Mutational analysis of a minibinder against a DUF3841 protein

A tryptophan on a helix, beside a threonine-rich β-strand, marked the binding site on the target, a DUF3841 domain-containing protein from Ktedonobacterales. A 74-residue minibinder was varied against this site. All structures, and all effects on binding, were computed rather than measured.

Target sequence: MIAWTIQLEANWLKLQRDGVLYGPQATTEYSLHNQEFLAAYDWMTAQLEQRIGPRPLTGQFPLWAWYQYESAQQRRPDLRHVGHIGHGERGVRIEFHIDEQDILLSGFDEWHCVLNNHYLALNEIDDQSFYTAFDPIRIKRGQDEAMHQFREQIVSSWERIFDLDLNRFTQEDWWAAREDKSIQGTFWALHLEQVRTTTLFIGR

Starting binder sequence: MTDEEIERLKEQADDPIEFQQRIFDRLLELYPDGEFEFEFDAEGRLTRIYAPDPDNPDKLREVFVDPDYPDADR

In the starting model, Phe36 and Phe38 of the binder's first strand formed backbone hydrogen bonds with target Leu200 and Thr198, while binder Phe40 lay against target Trp12. From the binder's second helix, Gln20 hydrogen-bonded to target Trp12 and Gln16, and Asp25 formed a salt bridge with target Arg90. Each variant was made from, and compared with, the best design so far, called the parent sequence. Residues below belong to the binder unless assigned to the target.

(1) Per the model, Phe24Ala probably boosted affinity for the target. The ring had projected from the second helix against target Glu9, Arg90, Leu200 and Phe201, whereas alanine only grazed the first three. Two hydrogen bonds and an Ile17 contact were lost elsewhere, but Leu28 now reached target Arg90 and Leu200, suggesting that the ring had propped the helix away. The mutation was carried forward.

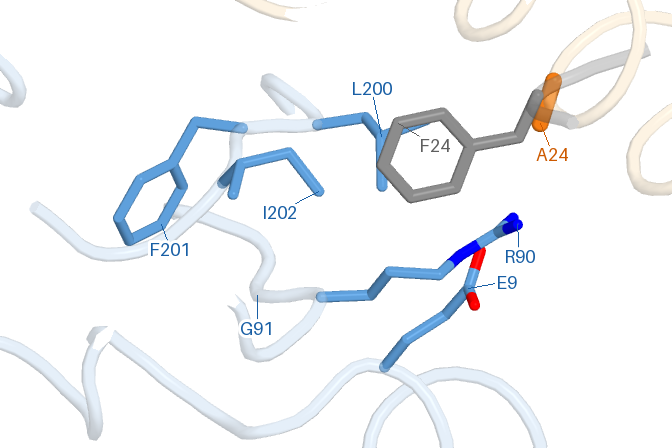
Phe24Ala, with the old side chain in gray, the new in orange, and target residues including Glu9, Arg90 and Leu200 in blue. The close-ups each come from a single predicted structure, whose polar contacts are dashed; the text goes by what most predictions agree on, which may be fewer bonds.

(2) In a word, the prediction for Gln12Glu/Leu28Ile/Phe36Ile/Asp66Asn was "better." Helical Ile28 kept target Leu200 and Ile202 but released target Arg90. Ile36 preserved both backbone pairing and packing with target Leu200, and Glu35 gained contact with target Thr199. Positions 12 and 66 lay outside the interface. Isoleucine favors strands and may have suited this aliphatic patch, although no mutation was isolated. All four entered the parent sequence.

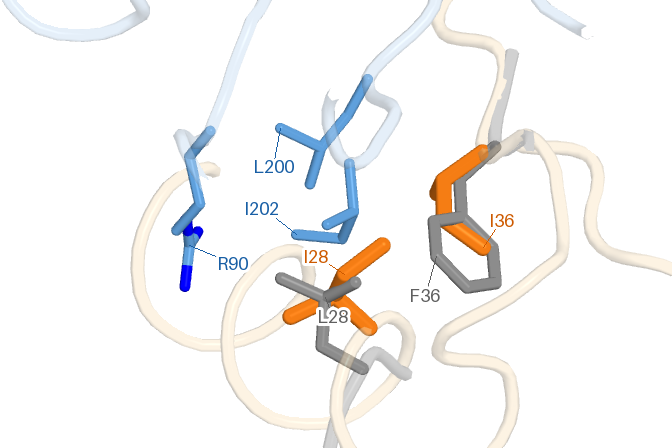
Leu28Ile and Phe36Ile beside target Arg90, Leu200 and Ile202.

(3) The binder bearing Pro32Val was predicted to bind far worse than the parent sequence, and could not be placed reliably. This loop proline had only brushed target Ile202, so contacts did not explain the loss. Its rigid ring may have shaped the connection between helix and strand.

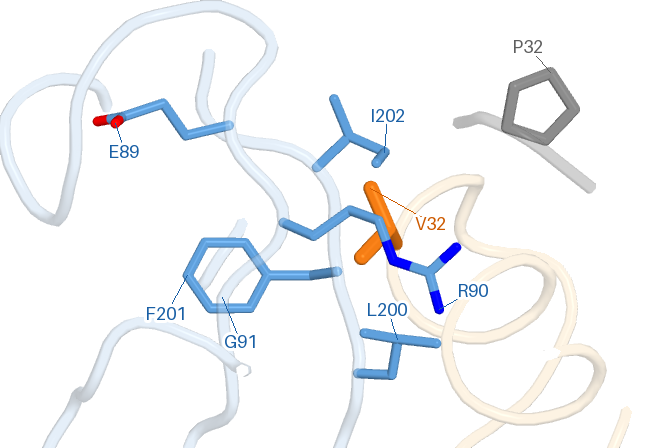
Pro32Val overlaid on the parent pose, near target Arg90, Leu200 and Ile202.

(4) For Glu7Arg/Ile17Gly/Ile36Phe/Asp73Leu, predicted affinity was greatly diminished, with no dependable binding mode. Ile17 had rested on target Gln16 and Arg17, and glycine would both remove that packing and loosen the helix. Position 36, facing target Leu200, merely regained a previously tolerated residue, and positions 7 and 73 had no lasting contacts. Gly17 was thus a plausible but unproven cause.

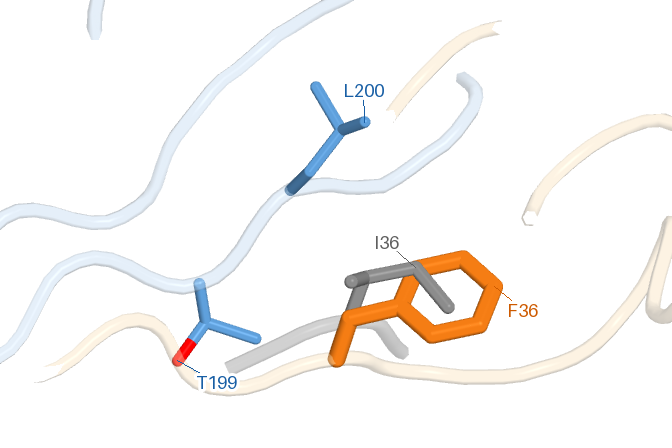
Ile36Phe beside target Thr199 and Leu200.

(5) The Glu18Asp mutation left predicted affinity about the same. Neither side chain engaged the target from this helical position, and the charge was conserved. The parent sequence was retained.

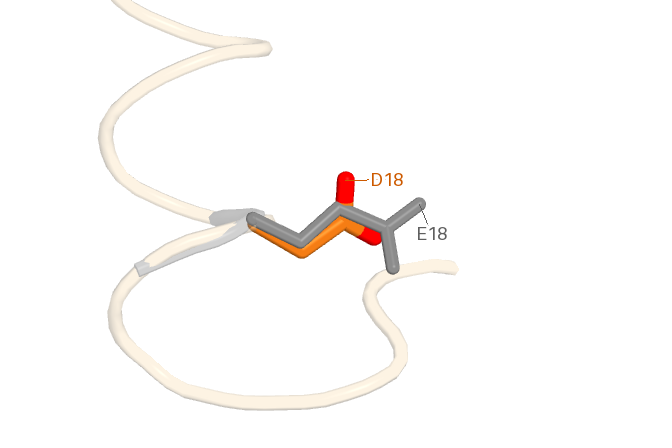
Glu18Asp, with no target residue close enough to draw.

(6) With Gly44Ser, computed binding dropped sharply. The loop glycine had skimmed target Leu192, while serine made no stable contact. Phe38 gained packing on target Leu200, but Phe40 lost its packing on target Trp12 and Thr198. Glycine permits unusual backbone angles, which may have helped this loop position Phe40.

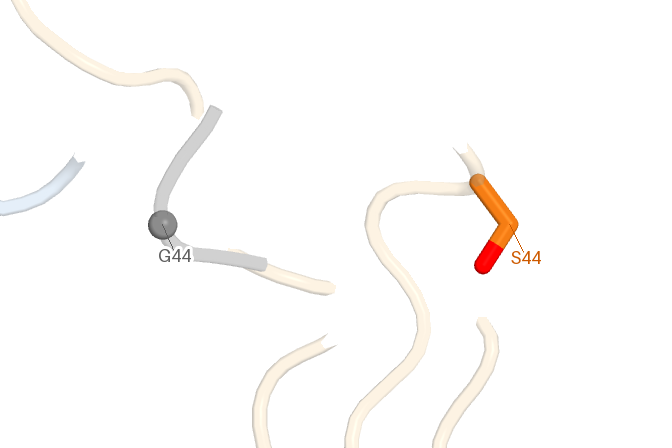
Gly44Ser, with the parent overlaid on the variant pose and no target residue close enough to draw.

(7) According to the model, Phe40Arg probably lowered affinity. Phenylalanine had packed against target Trp12 and Thr198 while pairing with the backbone of target Arg196. Arginine still met the tryptophan and hydrogen-bonded to the threonine, but the backbone pairing disappeared, as did the bond from Gln20 to target Gln16. A flexible, charged chain apparently seated the strand less well than a flat, nonpolar ring.

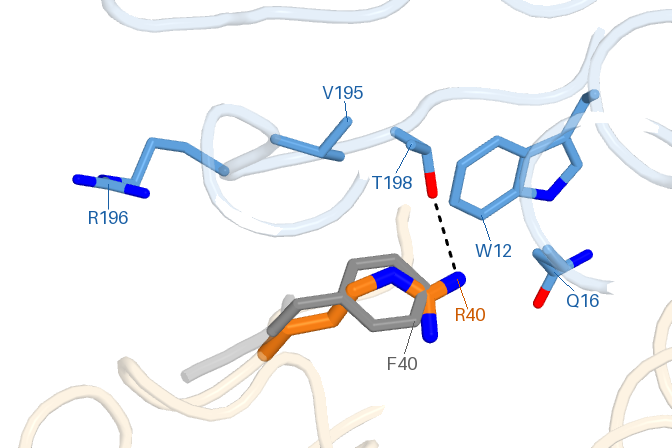
Phe40Arg beside target Trp12, Gln16, Arg196 and Thr198.

(8) The computed verdict on Ala24Val/Asp25Ala/Ile28Val/Phe38Ile was "worse." Val24 reached target Arg90 and Leu200, but Ala25 gave up the salt bridge and Val28 made only glancing contacts. The binder shifted, with residue 38 pairing to target Leu200 instead of Thr198. New contacts formed elsewhere, while hydrogen bonds to target Gln16 and Arg204 broke. Either the lost charge pair or the altered strand register could have contributed.

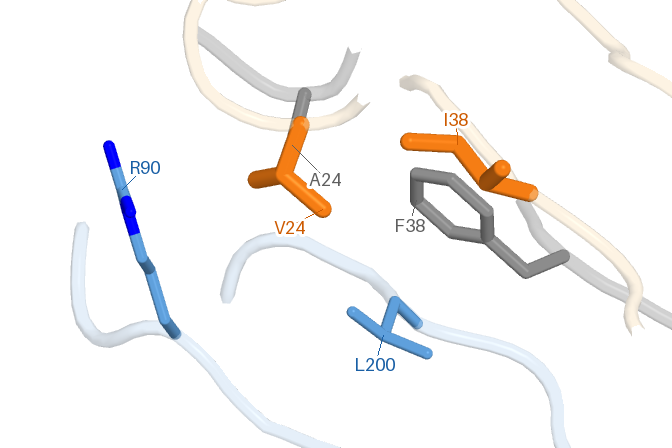
Phe38Ile and Ala24Val near target Arg90 and Leu200, with the parent overlaid on the variant pose.

(9) The Phe40Gln variant was expected to hold the target far less well than the parent sequence. Like arginine, glutamine touched target Trp12 and hydrogen-bonded to target Thr198, but lost backbone pairing with target Arg196. Again, a polar bond seemed a poor exchange for the ring's packing.

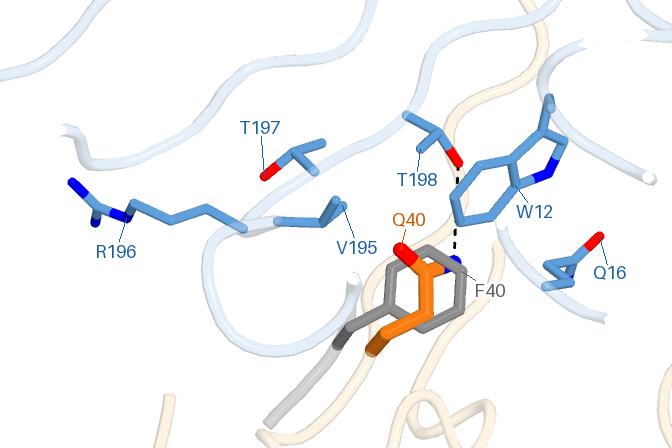
Phe40Gln beside target Trp12, Arg196 and Thr198.

(10) For Ala24Met/Ile28Tyr/Glu37Lys/Phe40Tyr, modelled affinity fell far below that of the parent sequence. Yet Met24 packed against target Glu9, Trp12 and Leu200, Tyr28 bonded to the backbone of target Gly91, and Lys37 lay on target Thr197. Tyr40 kept the phenylalanine's interactions and added others. These richer contacts did not explain the result, although renewed bulk on the helix may have caused crowding.

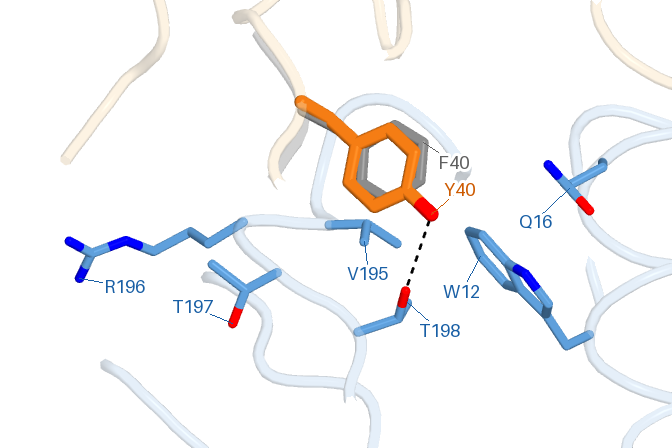
Phe40Tyr beside target Trp12, Val195, Thr197 and Thr198.

(11) The Ile36Val/Phe38Arg/Glu39Val/Gly44Leu mutations severely compromised predicted affinity, leaving no credible complex. Positions 36 and 38 had paired with the target strand, whereas 39 and 44 had made only marginal contacts. A charge amid the paired strand and loss of the loop glycine were both possible causes.

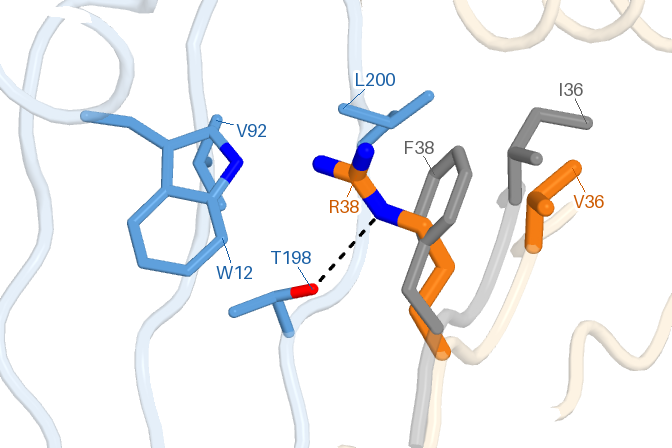
Phe38Arg and Ile36Val near target Trp12, Thr198 and Leu200.

(12) Given Ala24Glu/Glu37Ile/Phe40Leu/Asp41Ile, computed binding fell steeply, and the binder's placement became uncertain. Of the replaced residues, only Phe40 had been firmly engaged. Removing its ring from target Trp12 may have been costly, as may placing Glu24 near the like-charged target Glu9.

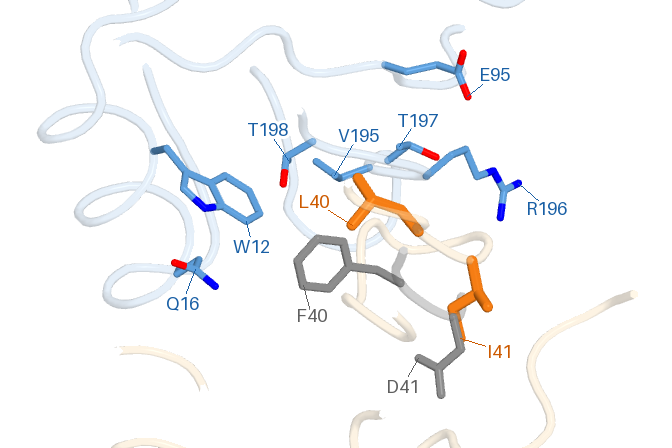
Phe40Leu and Asp41Ile overlaid on the parent pose, near target Trp12, Val195 and Arg196.

(13) Per the model, Asp25Trp/Ile28Thr/Phe38Tyr/Phe40Val probably lowered affinity greatly. No trustworthy pose emerged. The mutations removed the charge partner of target Arg90, put a polar group where Ile28 had met target Leu200 and Ile202, and altered both strand phenylalanines. Their effects could not be separated.

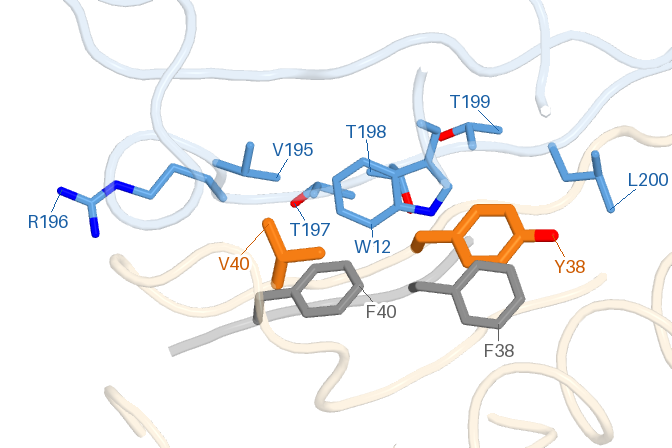
Phe38Tyr and Phe40Val overlaid on the parent pose, near target Trp12, Thr198 and Leu200.

(14) In brief, the prediction for Ile17Trp/Glu35His/Phe38Leu/Gly44Val was "far worse." In a shifted pose, Trp17 met target Leu13 instead of Gln16 and Arg17, His35 scarcely reached target Leu79, and Leu38 lost backbone pairing with target Thr198. Val44 made no lasting contact, and Ile28 and Phe40 each lost some packing. The damage appeared to be spread across helix and strand.

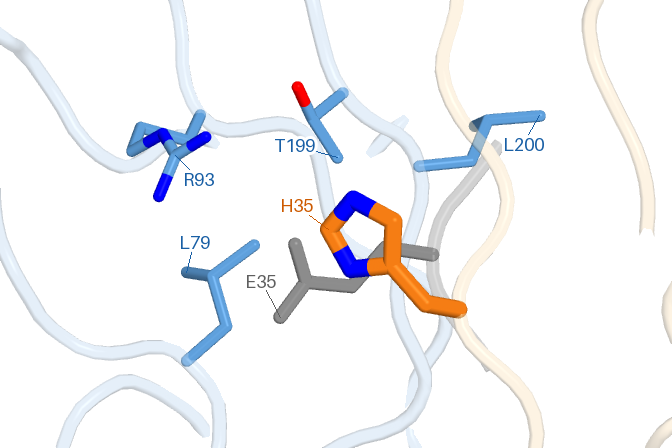
Glu35His near target Leu79, Arg93 and Thr199.

(15) The binder bearing Arg8Glu was predicted to bind about as well as the parent sequence. This first-helix position made no steady target contact with either charge. Arg74 came near the like-charged target Arg196 without evident cost. The mutation was not kept.

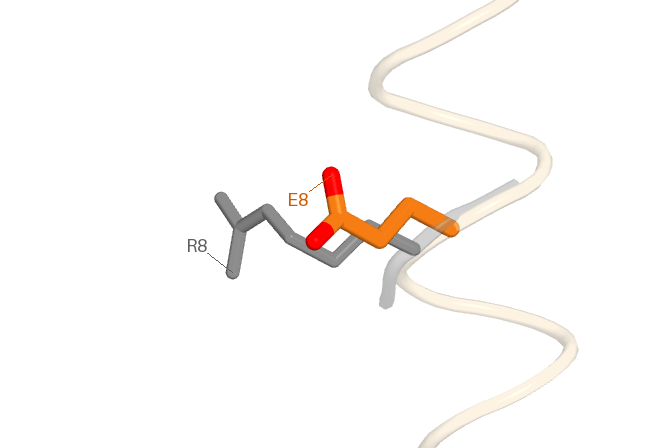
Arg8Glu, with no target residue close enough to draw.

(16) For Gln20Glu/Ala24Leu/Glu37Asp/Glu39Asp, predicted affinity was much reduced, and no reliable pose was found. Gln20 had hydrogen-bonded to target Gln16, while the other three had touched the target only lightly. Glutamate cannot donate a side-chain hydrogen bond, leucine restored bulk at position 24, and aspartate forms strands poorly, so any of the four might have contributed.

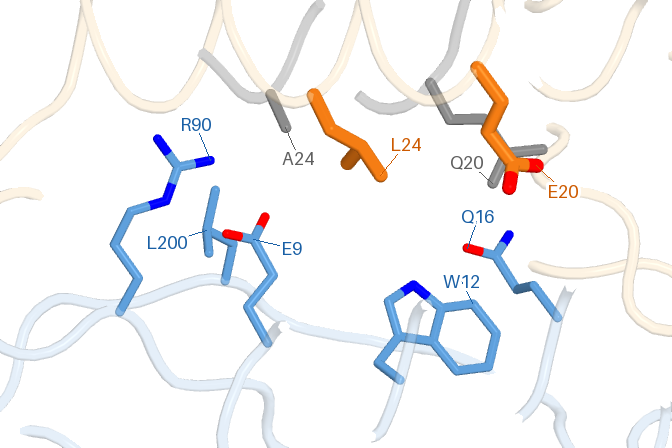
Ala24Leu and Gln20Glu overlaid on the parent pose, near target Glu9, Trp12, Gln16 and Arg90.

(17) The Asp33Glu/Glu35Arg/Phe38Leu/Phe40His mutations badly compromised modelled affinity. In the loop, Glu33 lost the backbone hydrogen bond to target Arg204, and Arg35 kept target Thr199 but not Leu79. Leu38 stayed paired and added packing on target Leu200. His40 still lay against target Trp12 and Thr198 but no longer paired with target Arg196. The strand seemed to have loosened at both ends.

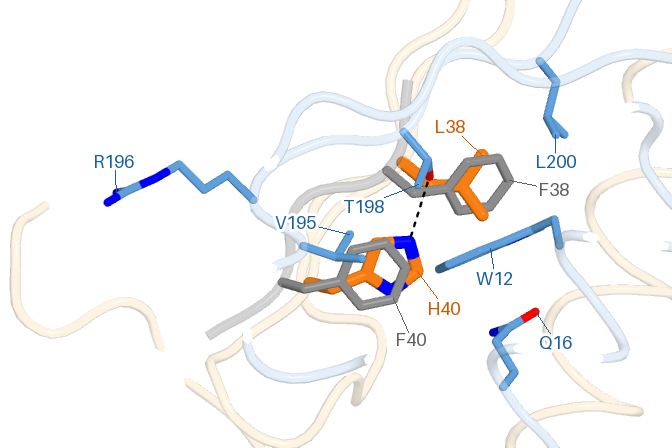
Phe40His and Phe38Leu beside target Trp12, Arg196, Thr198 and Leu200.

The best design was variant 2, which carried Gln12Glu/Phe24Ala/Leu28Ile/Phe36Ile/Asp66Asn relative to the start. It was predicted to bind better than the starting binder, through a confidently modelled interface.

Final binder sequence: MTDEEIERLKEEADDPIEFQQRIADRLIELYPDGEIEFEFDAEGRLTRIYAPDPDNPDKLREVFVNPDYPDADR

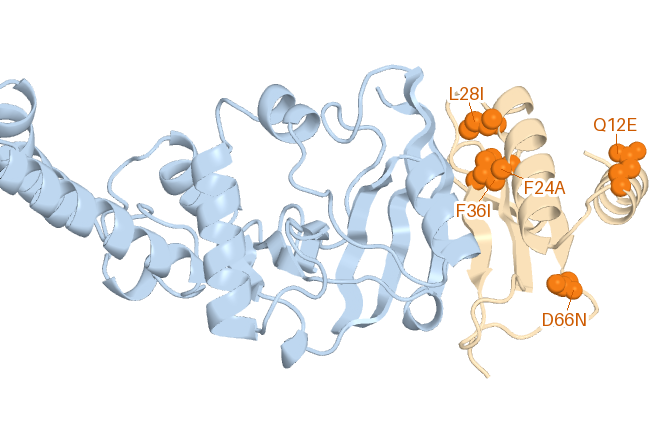
The final complex, with the target in pale blue, the binder in pale orange, and side chains that differ from the start as orange spheres.

The predictions favored a binder strand paired with target Leu200, Thr198 and Arg196 through hydrophobic Ile36, Phe38 and Phe40, with the last presenting a nonpolar aromatic ring to target Trp12. On the helix, they favored a small alanine at 24 and an aliphatic residue at 28 against target Leu200 and Ile202. The best design also kept Ile17 and Gln20 against target Gln16, acidic Asp25 opposite target Arg90, and loop contacts from Asp33 and Glu35, although none of these was tested alone.

The predictions disfavored arginine or glutamine at 40 and the replacements tried for Pro32 and Gly44, which seemed to matter for loop shape. Every variant that enlarged Ala24 also fared worse, though always alongside other mutations. Added contacts alone did not ensure better predicted binding.